# Fitting a nanobody to an MSP domain, swap by swap

A methionine stands out at this site on an MSP domain-containing protein from Triticinae: the starting nanobody surrounds it with two tyrosines, a tryptophan and a threonine. Nearby, the target offers an isoleucine and a mix of charged side chains.

Target sequence: MEVPNLFMQISAYPWELLEFDLLELNFPFEINKKIPCSLQLTNVTDDYVAFDIEMMGILRYCIEPEKRVVPPRSKCNVMVTLQPHERVPHAMVCKDELFILRCAAVSEGLTAEDISEDMLNKKSGKEEADKVTLKVVILPITVD

Starting nanobody: EVQLVESGGGLVQAGGSLRLSCVASGIIDADGYMAWYRQPPGNERDWVATIKGGRTYYADSVKGRFTVSRDNAKNTLYLQMNSLEPEDTATYYCWDREAEIWGQGTLVTVSS

Modelled complex:
């Protein structure tokens, strides 16, 4: 068993800090309507955990909260709402929609406003080890 | 009103390189979300690369070969494409998320 000898080698993968109730966000699309999807994060540690969520893609979403500090052993609900669109986009164009969540253990007393890029970047790891990809599925609803 | 104009496409041999430019003619958020997409002939538009703030992201098919960057002084987004392969043949489009606009596209043809 190798013992870390550099502080920057010690890392916690996001799933070691937060438990996700789902990794796939489903949006049953309806023209000109807001479509909500709820995600629950659970801090499974005795530390405070900061996170942020960023959308990747072309559609418009509202994320509440986009970032937050989650107290030890507590839950945080994130509401992701697909904003109204006047047309159903071609489903295959939207296939690359996803959300990226990053998180890190932080000191007590920080607020969402205190969260910085440096806190959430894993300096010694690969970028993909620092984040969780949340898949987006947009399903058209046909009304006959 | 913002417009995006891509350029730099053309015919290139496999293994070659091209640099695409996307010039914005309007006010663009210097730290905003901009991306490159491509549409191969007869196929759907696929994501290629994204830049937001200081972060860049790449589709698996282009990692290590393509580099997205921007020059905020010139309001220009770049895509450096190296080690080009025939499957990279496509019309490449620039996207700005805040303005919700596409450019007109620039055609890249990679011959064997």
């Amino acid at each position: 068993m190798e013992v870390p000898n550099l502080f920057m080698q010690i890392s916690a993968y996001p799933w070691e800090l937060l438990e996700f109730d789902l990794l796939e966000l489903n949006f049953p699309f309806e023209i000109n309507k807001k479509i909500p999807c709820s995600l629950q994060l659970t801090n499974v540690t005795d530390d405070y955990v900061a996170f942020d969520i960023e959308m990747m893609g072309i559609l418009r979403y509202c994320i509440e909260p986009e970032k937050r500090v989650v107290p030890p052993r507590s839950k945080c609900n994130v509401m992701v709402t697909l904003q109204p669109h006047e047309r159903v986009p071609h489903a295959m164009v939207c296939k690359d929609e996803l959300f990226i969540l990053r998180c890190a253990a932080v000191s007590e007393g920080l607020t969402a406003e205190d969260i910085s890029e440096d806190m959430l970047n894993k300096k010694s790891g690969k970028e993909e080890a620092d984040k969780v990809t949340l898949k987006v599925v947009i399903l058209p609803i046909t009304v006959d | 009103e913002v417009q995006l104009v891509e350029s730099g496409g053309g015919l290139v041999q496999a293994g070659g390189s091209l640099r695409l430019s996307c010039v914005a003619s309007g006010i663009i958020d210097a730290d905003g979300y901009m991306a490159w997409y491509r549409q191969p002939p007869g196929n759907e538009r696929d994501w290629v690369a994204t830049i937001k703030g200081g972060r860049t992201y790449y589709a698996d098919s282009v990692k290590g070969r393509f580099t997205v960057s921007r020059d905020n002084a010139k309001n220009t987004l770049y895509l450096q494409m190296n080690s080009l392969e025939p499957e990279d043949t496509a019309t490449y489009y620039c996207w700005d998320r805040e303005a919700e606009i596409w450019g007109q596209g620039t055609l890249v043809t990679v011959s064997s």

That methionine is target Met56, with residues numbered sequentially along each chain rather than by an antibody scheme. All structures and binding outcomes here are computed, not measured. Each step makes a swap in the template, the best binder so far.

## 1. What does Tyr33Phe do?

Result: It ranks worse than the template. Both rings rest against target Met56, but only tyrosine has the hydroxyl that hydrogen-bonds to the target's Gly57 backbone. That bond probably helps anchor CDR1.

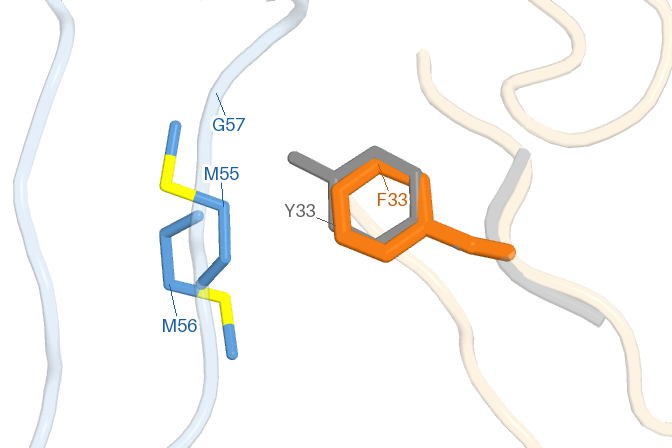
Tyr33Phe, with the old side chain in gray, the new one in orange and target Met55, Met56 and Gly57 in blue. Dashes in these pictures mark polar contacts in a single prediction; the discussion ignores those that don't recur across predictions.

## 2. How does Tyr33Asp fare?

Result: Computed binding goes down. Aspartate loses both the Gly57 bond and the Met56 packing, and only grazes target Met55. Tyrosine stays, apparently useful for offering a ring and a hydroxyl together.

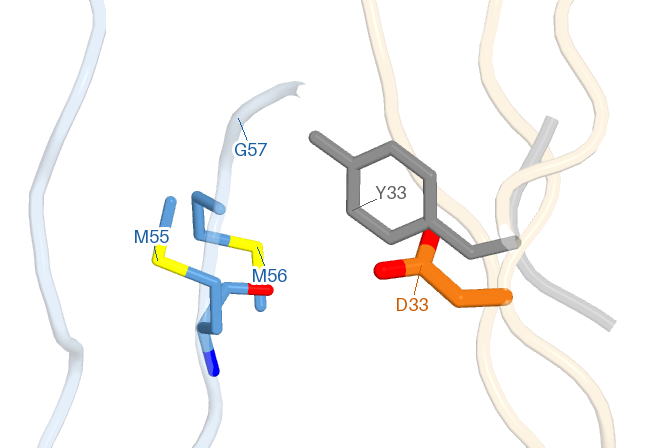
Tyr33Asp beside target Met55, Met56 and Gly57.

## 3. What happens with Arg55Asp?

Result: It scores far below the template. This CDR2 arginine forms salt bridges with target Glu54 and Glu117, despite lying near target Arg102. Aspartate cannot be placed reliably, so repulsion from those glutamates is only an inference.

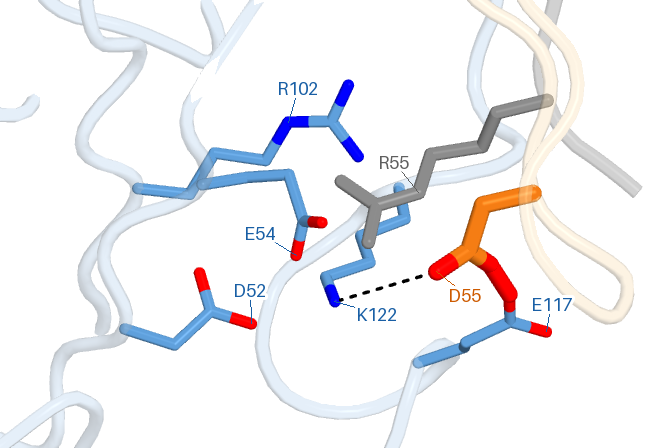
Arg55Asp with target Asp52, Glu54, Arg102 and Glu117.

## 4. What about Arg55Leu?

Result: This is a poorer predicted binder. Leucine cannot replace the salt bridges, and its position is uncertain. It costs less than aspartate, perhaps because it removes attraction without adding repulsion.

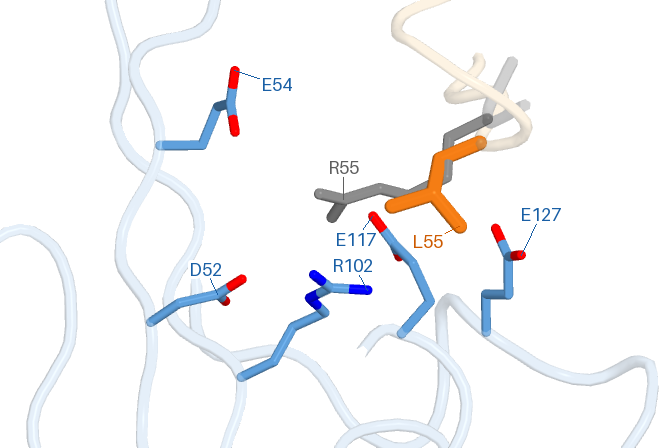
Arg55Leu among target Asp52, Glu54, Arg102 and Epitope residue Glu117.

## 5. Where does Arg97Ser rank?

Result: It ranks far worse. In CDR3, Arg97 lies against target Met55 and hydrogen-bonds to that residue's backbone, while its own backbone bonds to target Arg60. Serine's modelled position is unreliable, but it is probably too short to span this stretch.

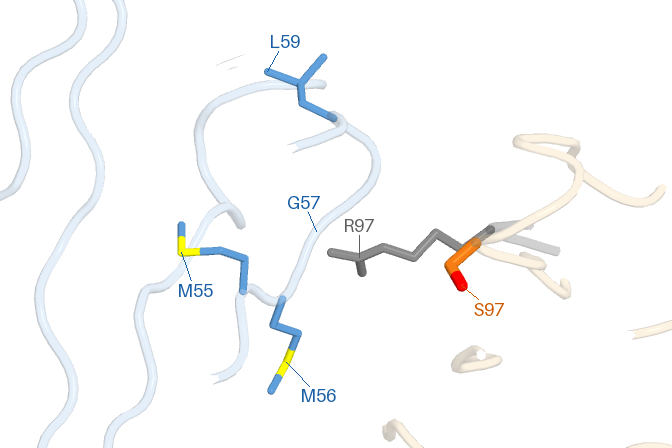
Arg97Ser near target Met55, Met56, Gly57 and Leu59.

## 6. How does Arg55Glu compare?

Result: Computed binding drops sharply. Glutamate has no dependable placement and cannot form arginine's bridges to target Glu54 and Glu117. Both acids cost more than leucine, which suggests that charge is the problem. The starting design remains the template.

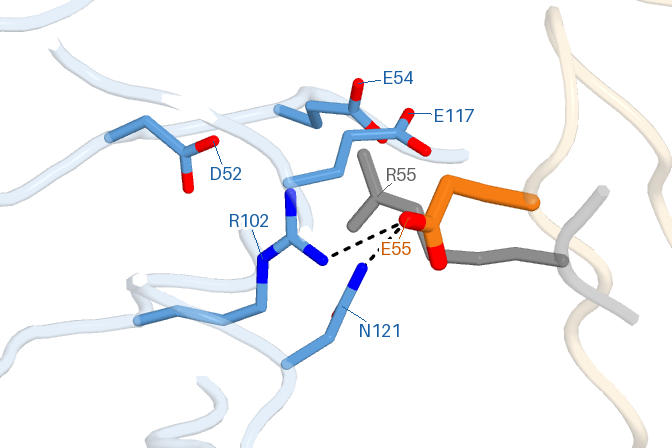
Arg55Glu with target Asp52, Glu54, Arg102 and Glu117.

## 7. What does Ala99Asp change?

Result: It scores about level with the template. Neither residue makes lasting contact with the target from this CDR3 position, which may explain the indifference. Alanine stays.

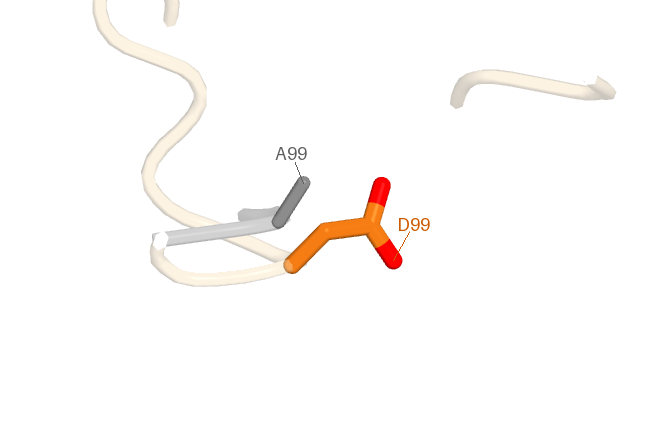
Ala99Asp, with no target residue near enough to show.

## 8. What follows from Glu98Asp?

Result: Computed binding goes up, and this becomes the template. The backbone of Glu98 hydrogen-bonds to target Arg60, whereas Asp98 only brushes it. Next door, however, binder Arg97 gains a salt bridge to target Glu54, a bond to the Leu59 backbone and packing against Arg60. The shorter acid may let CDR3 settle differently, outweighing the loss of binder Arg55's bridge to Glu54.

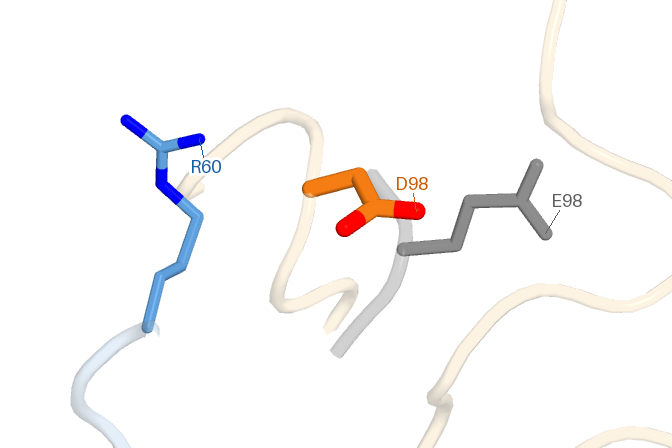
Glu98Asp beside target Arg60.

## 9. How does Glu100Asp turn out?

Result: It is a far poorer predicted binder. Glu100 in CDR3 leans on target Arg60 and forms a salt bridge with it, while aspartate, one carbon shorter, hardly reaches it. Binder Arg97 also loses contacts with target Gly57 and Ile58. Length seems to matter here, since the charge is unchanged.

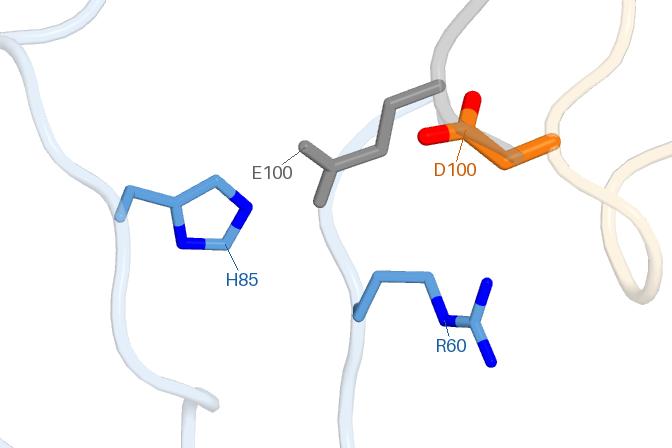
Glu100Asp with target Arg60 and His85.

## 10. What is the effect of Asp98Thr?

Result: It scores below the template. The faint contact with target Arg60 disappears, and binder Arg97 loses its Glu54 bridge and its packing against target Ile58 and Arg60, though it picks up Met55. Asp98 stays, and plausibly works by positioning its neighbor.

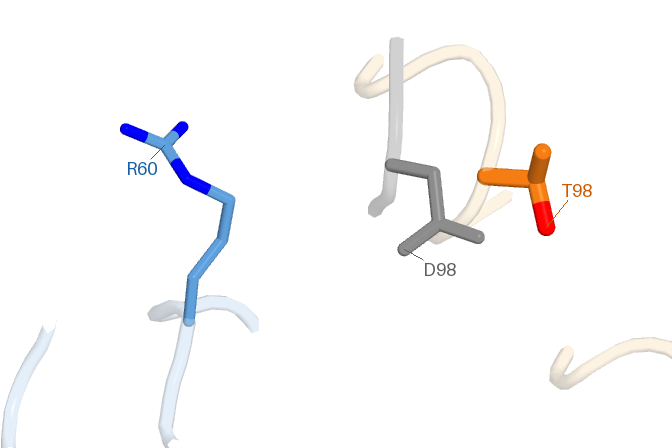
Asp98Thr beside target Arg60.

## 11. Where does Tyr57Arg land?

Result: It ranks about the same, so tyrosine stays. This CDR2 ring covers target Glu54, Met56 and Ile100. Arginine keeps the Ile100 contact and bridges to Glu54, but sits near the target's positive Arg102 and Lys131. Binder Arg55 regains its Glu54 bridge as binder Lys52 loses its own. The gains and losses seem to cancel.

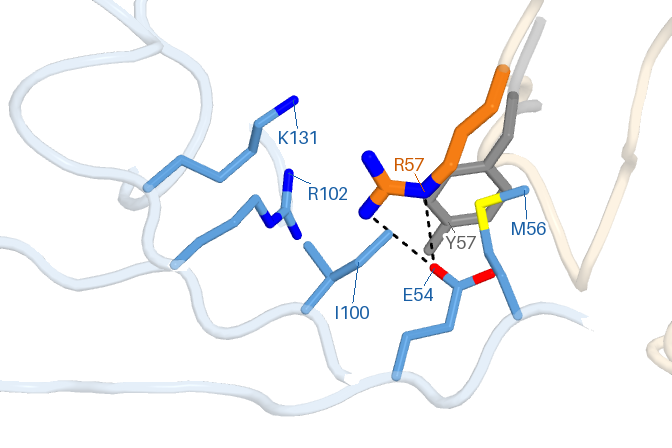
Tyr57Arg among target Glu54, Met56, Ile100, Arg102 and Lys131.

## 12. What does Tyr57Asp do?

Result: It scores far below the template. No trustworthy placement emerges for aspartate. A small acid probably cannot replace the ring's contact with target Met56 and Ile100, and target Glu54 may repel it.

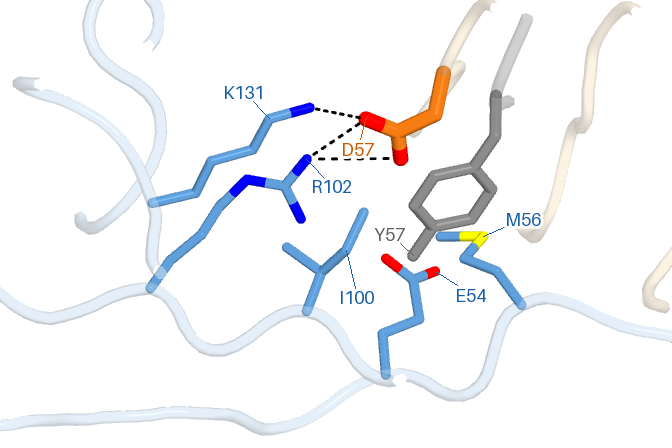
Tyr57Asp with target Glu54, Met56, Ile100, Arg102 and Lys131.

## 13. How does Gly54Arg fare?

Result: It is a better predicted binder and becomes the template. Glycine makes no consistent contact from this CDR2 position. Arginine forms salt bridges with target Glu117 and Asp118, and its backbone bonds to Glu117, so positive charge appears to suit this acidic patch.

The neighbors adjust too. Binder Arg55 bridges to target Glu54 and bonds to Asn121, binder Tyr57 bonds to Glu54, and binder Lys52 loses its grip on that glutamate.

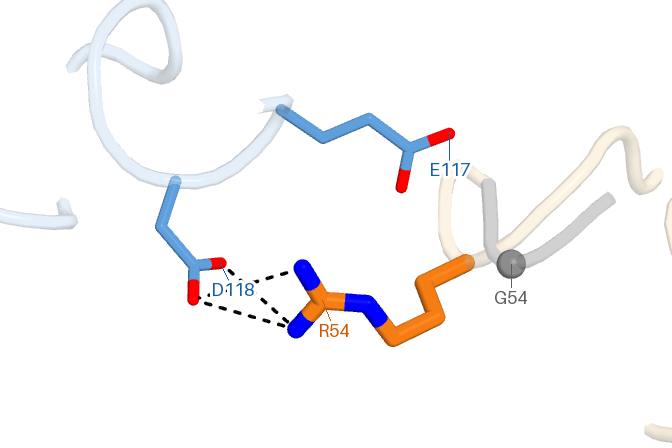
Gly54Arg beside target Glu117 and Asp118.

## 14. What happens with Lys52Asn?

Result: It ranks better and is carried forward. By now, Lys52 in CDR2 only skims target Glu54 and Glu117. Asparagine hydrogen-bonds to Glu54, and binder Tyr57 gains packing there, while framework Lys63 bridges to target Glu127. A compact, neutral donor may fit better than another positive charge beside the loop's arginines.

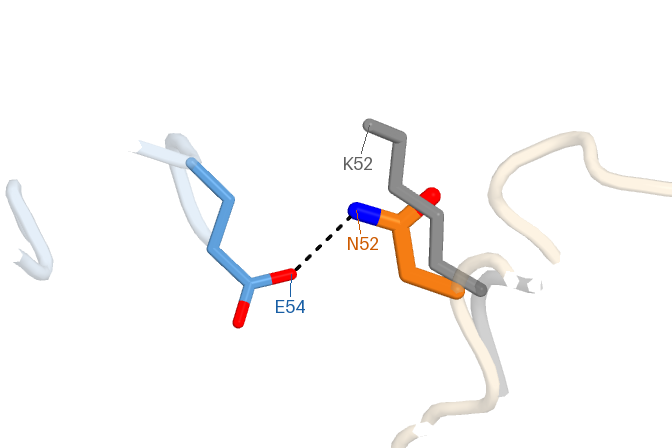
Lys52Asn beside target Glu54.

## 15. What does Tyr57Asp do in this template?

Result: Computed binding falls steeply, and the template stands. Aspartate gains salt bridges to target Arg102 and Lys131 and still touches Met56. But it loses the Ile100 contact and replaces tyrosine's bond to target Glu54 with a like-charge encounter, while binder Arg55 loses its Glu54 bridge. The new bridges apparently cannot repay those losses.

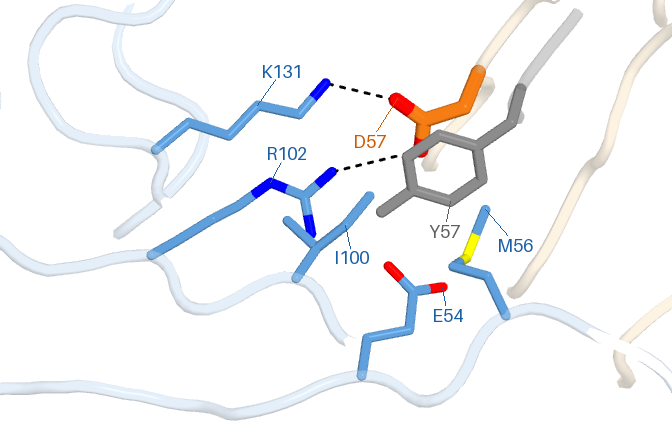
Tyr57Asp amid target Glu54, Met56, Ile100, Arg102 and Lys131.

## What this target wants

The best design is Gly54Arg + Lys52Asn + Glu98Asp. It ranks far better than the start, and its interface is predicted with confidence.

Final nanobody: EVQLVESGGGLVQAGGSLRLSCVASGIIDADGYMAWYRQPPGNERDWVATINGRRTYYADSVKGRFTVSRDNAKNTLYLQMNSLEPEDTATYYCWDRDAEIWGQGTLVTVSS

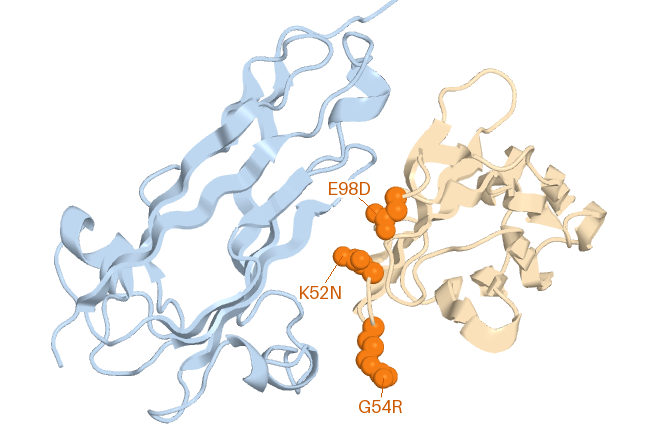
The final complex, with the target in pale blue, the binder in pale orange and the changed side chains as orange spheres.

The predictions favor aromatic cover for the target's hydrophobic residues. Binder Tyr33 and Tyr57 meet target Met56 while hydrogen-bonding nearby, although arginine is tolerated at 57. Binder Trp47 and Thr50 also touch Met56, and Tyr37, Trp95 and Trp102 surround target Ile58, but no swap tests these.

Facing target Glu54 and Glu117, the favored CDR2 has arginines at 54 and 55, together with a small hydrogen-bond donor at 52. Arg54 keeps only its backbone bond in the final model, so its salt bridges may not explain its benefit. In CDR3, the predictions prefer a long arginine at 97, a short aspartate at 98 and a glutamate at 100 that reaches target Arg60.

For predicted binding, avoid acids at binder positions 33, 55 and 57, removing the hydroxyl at 33 or the charge at 55, and shortening the side chains at 97 or 100.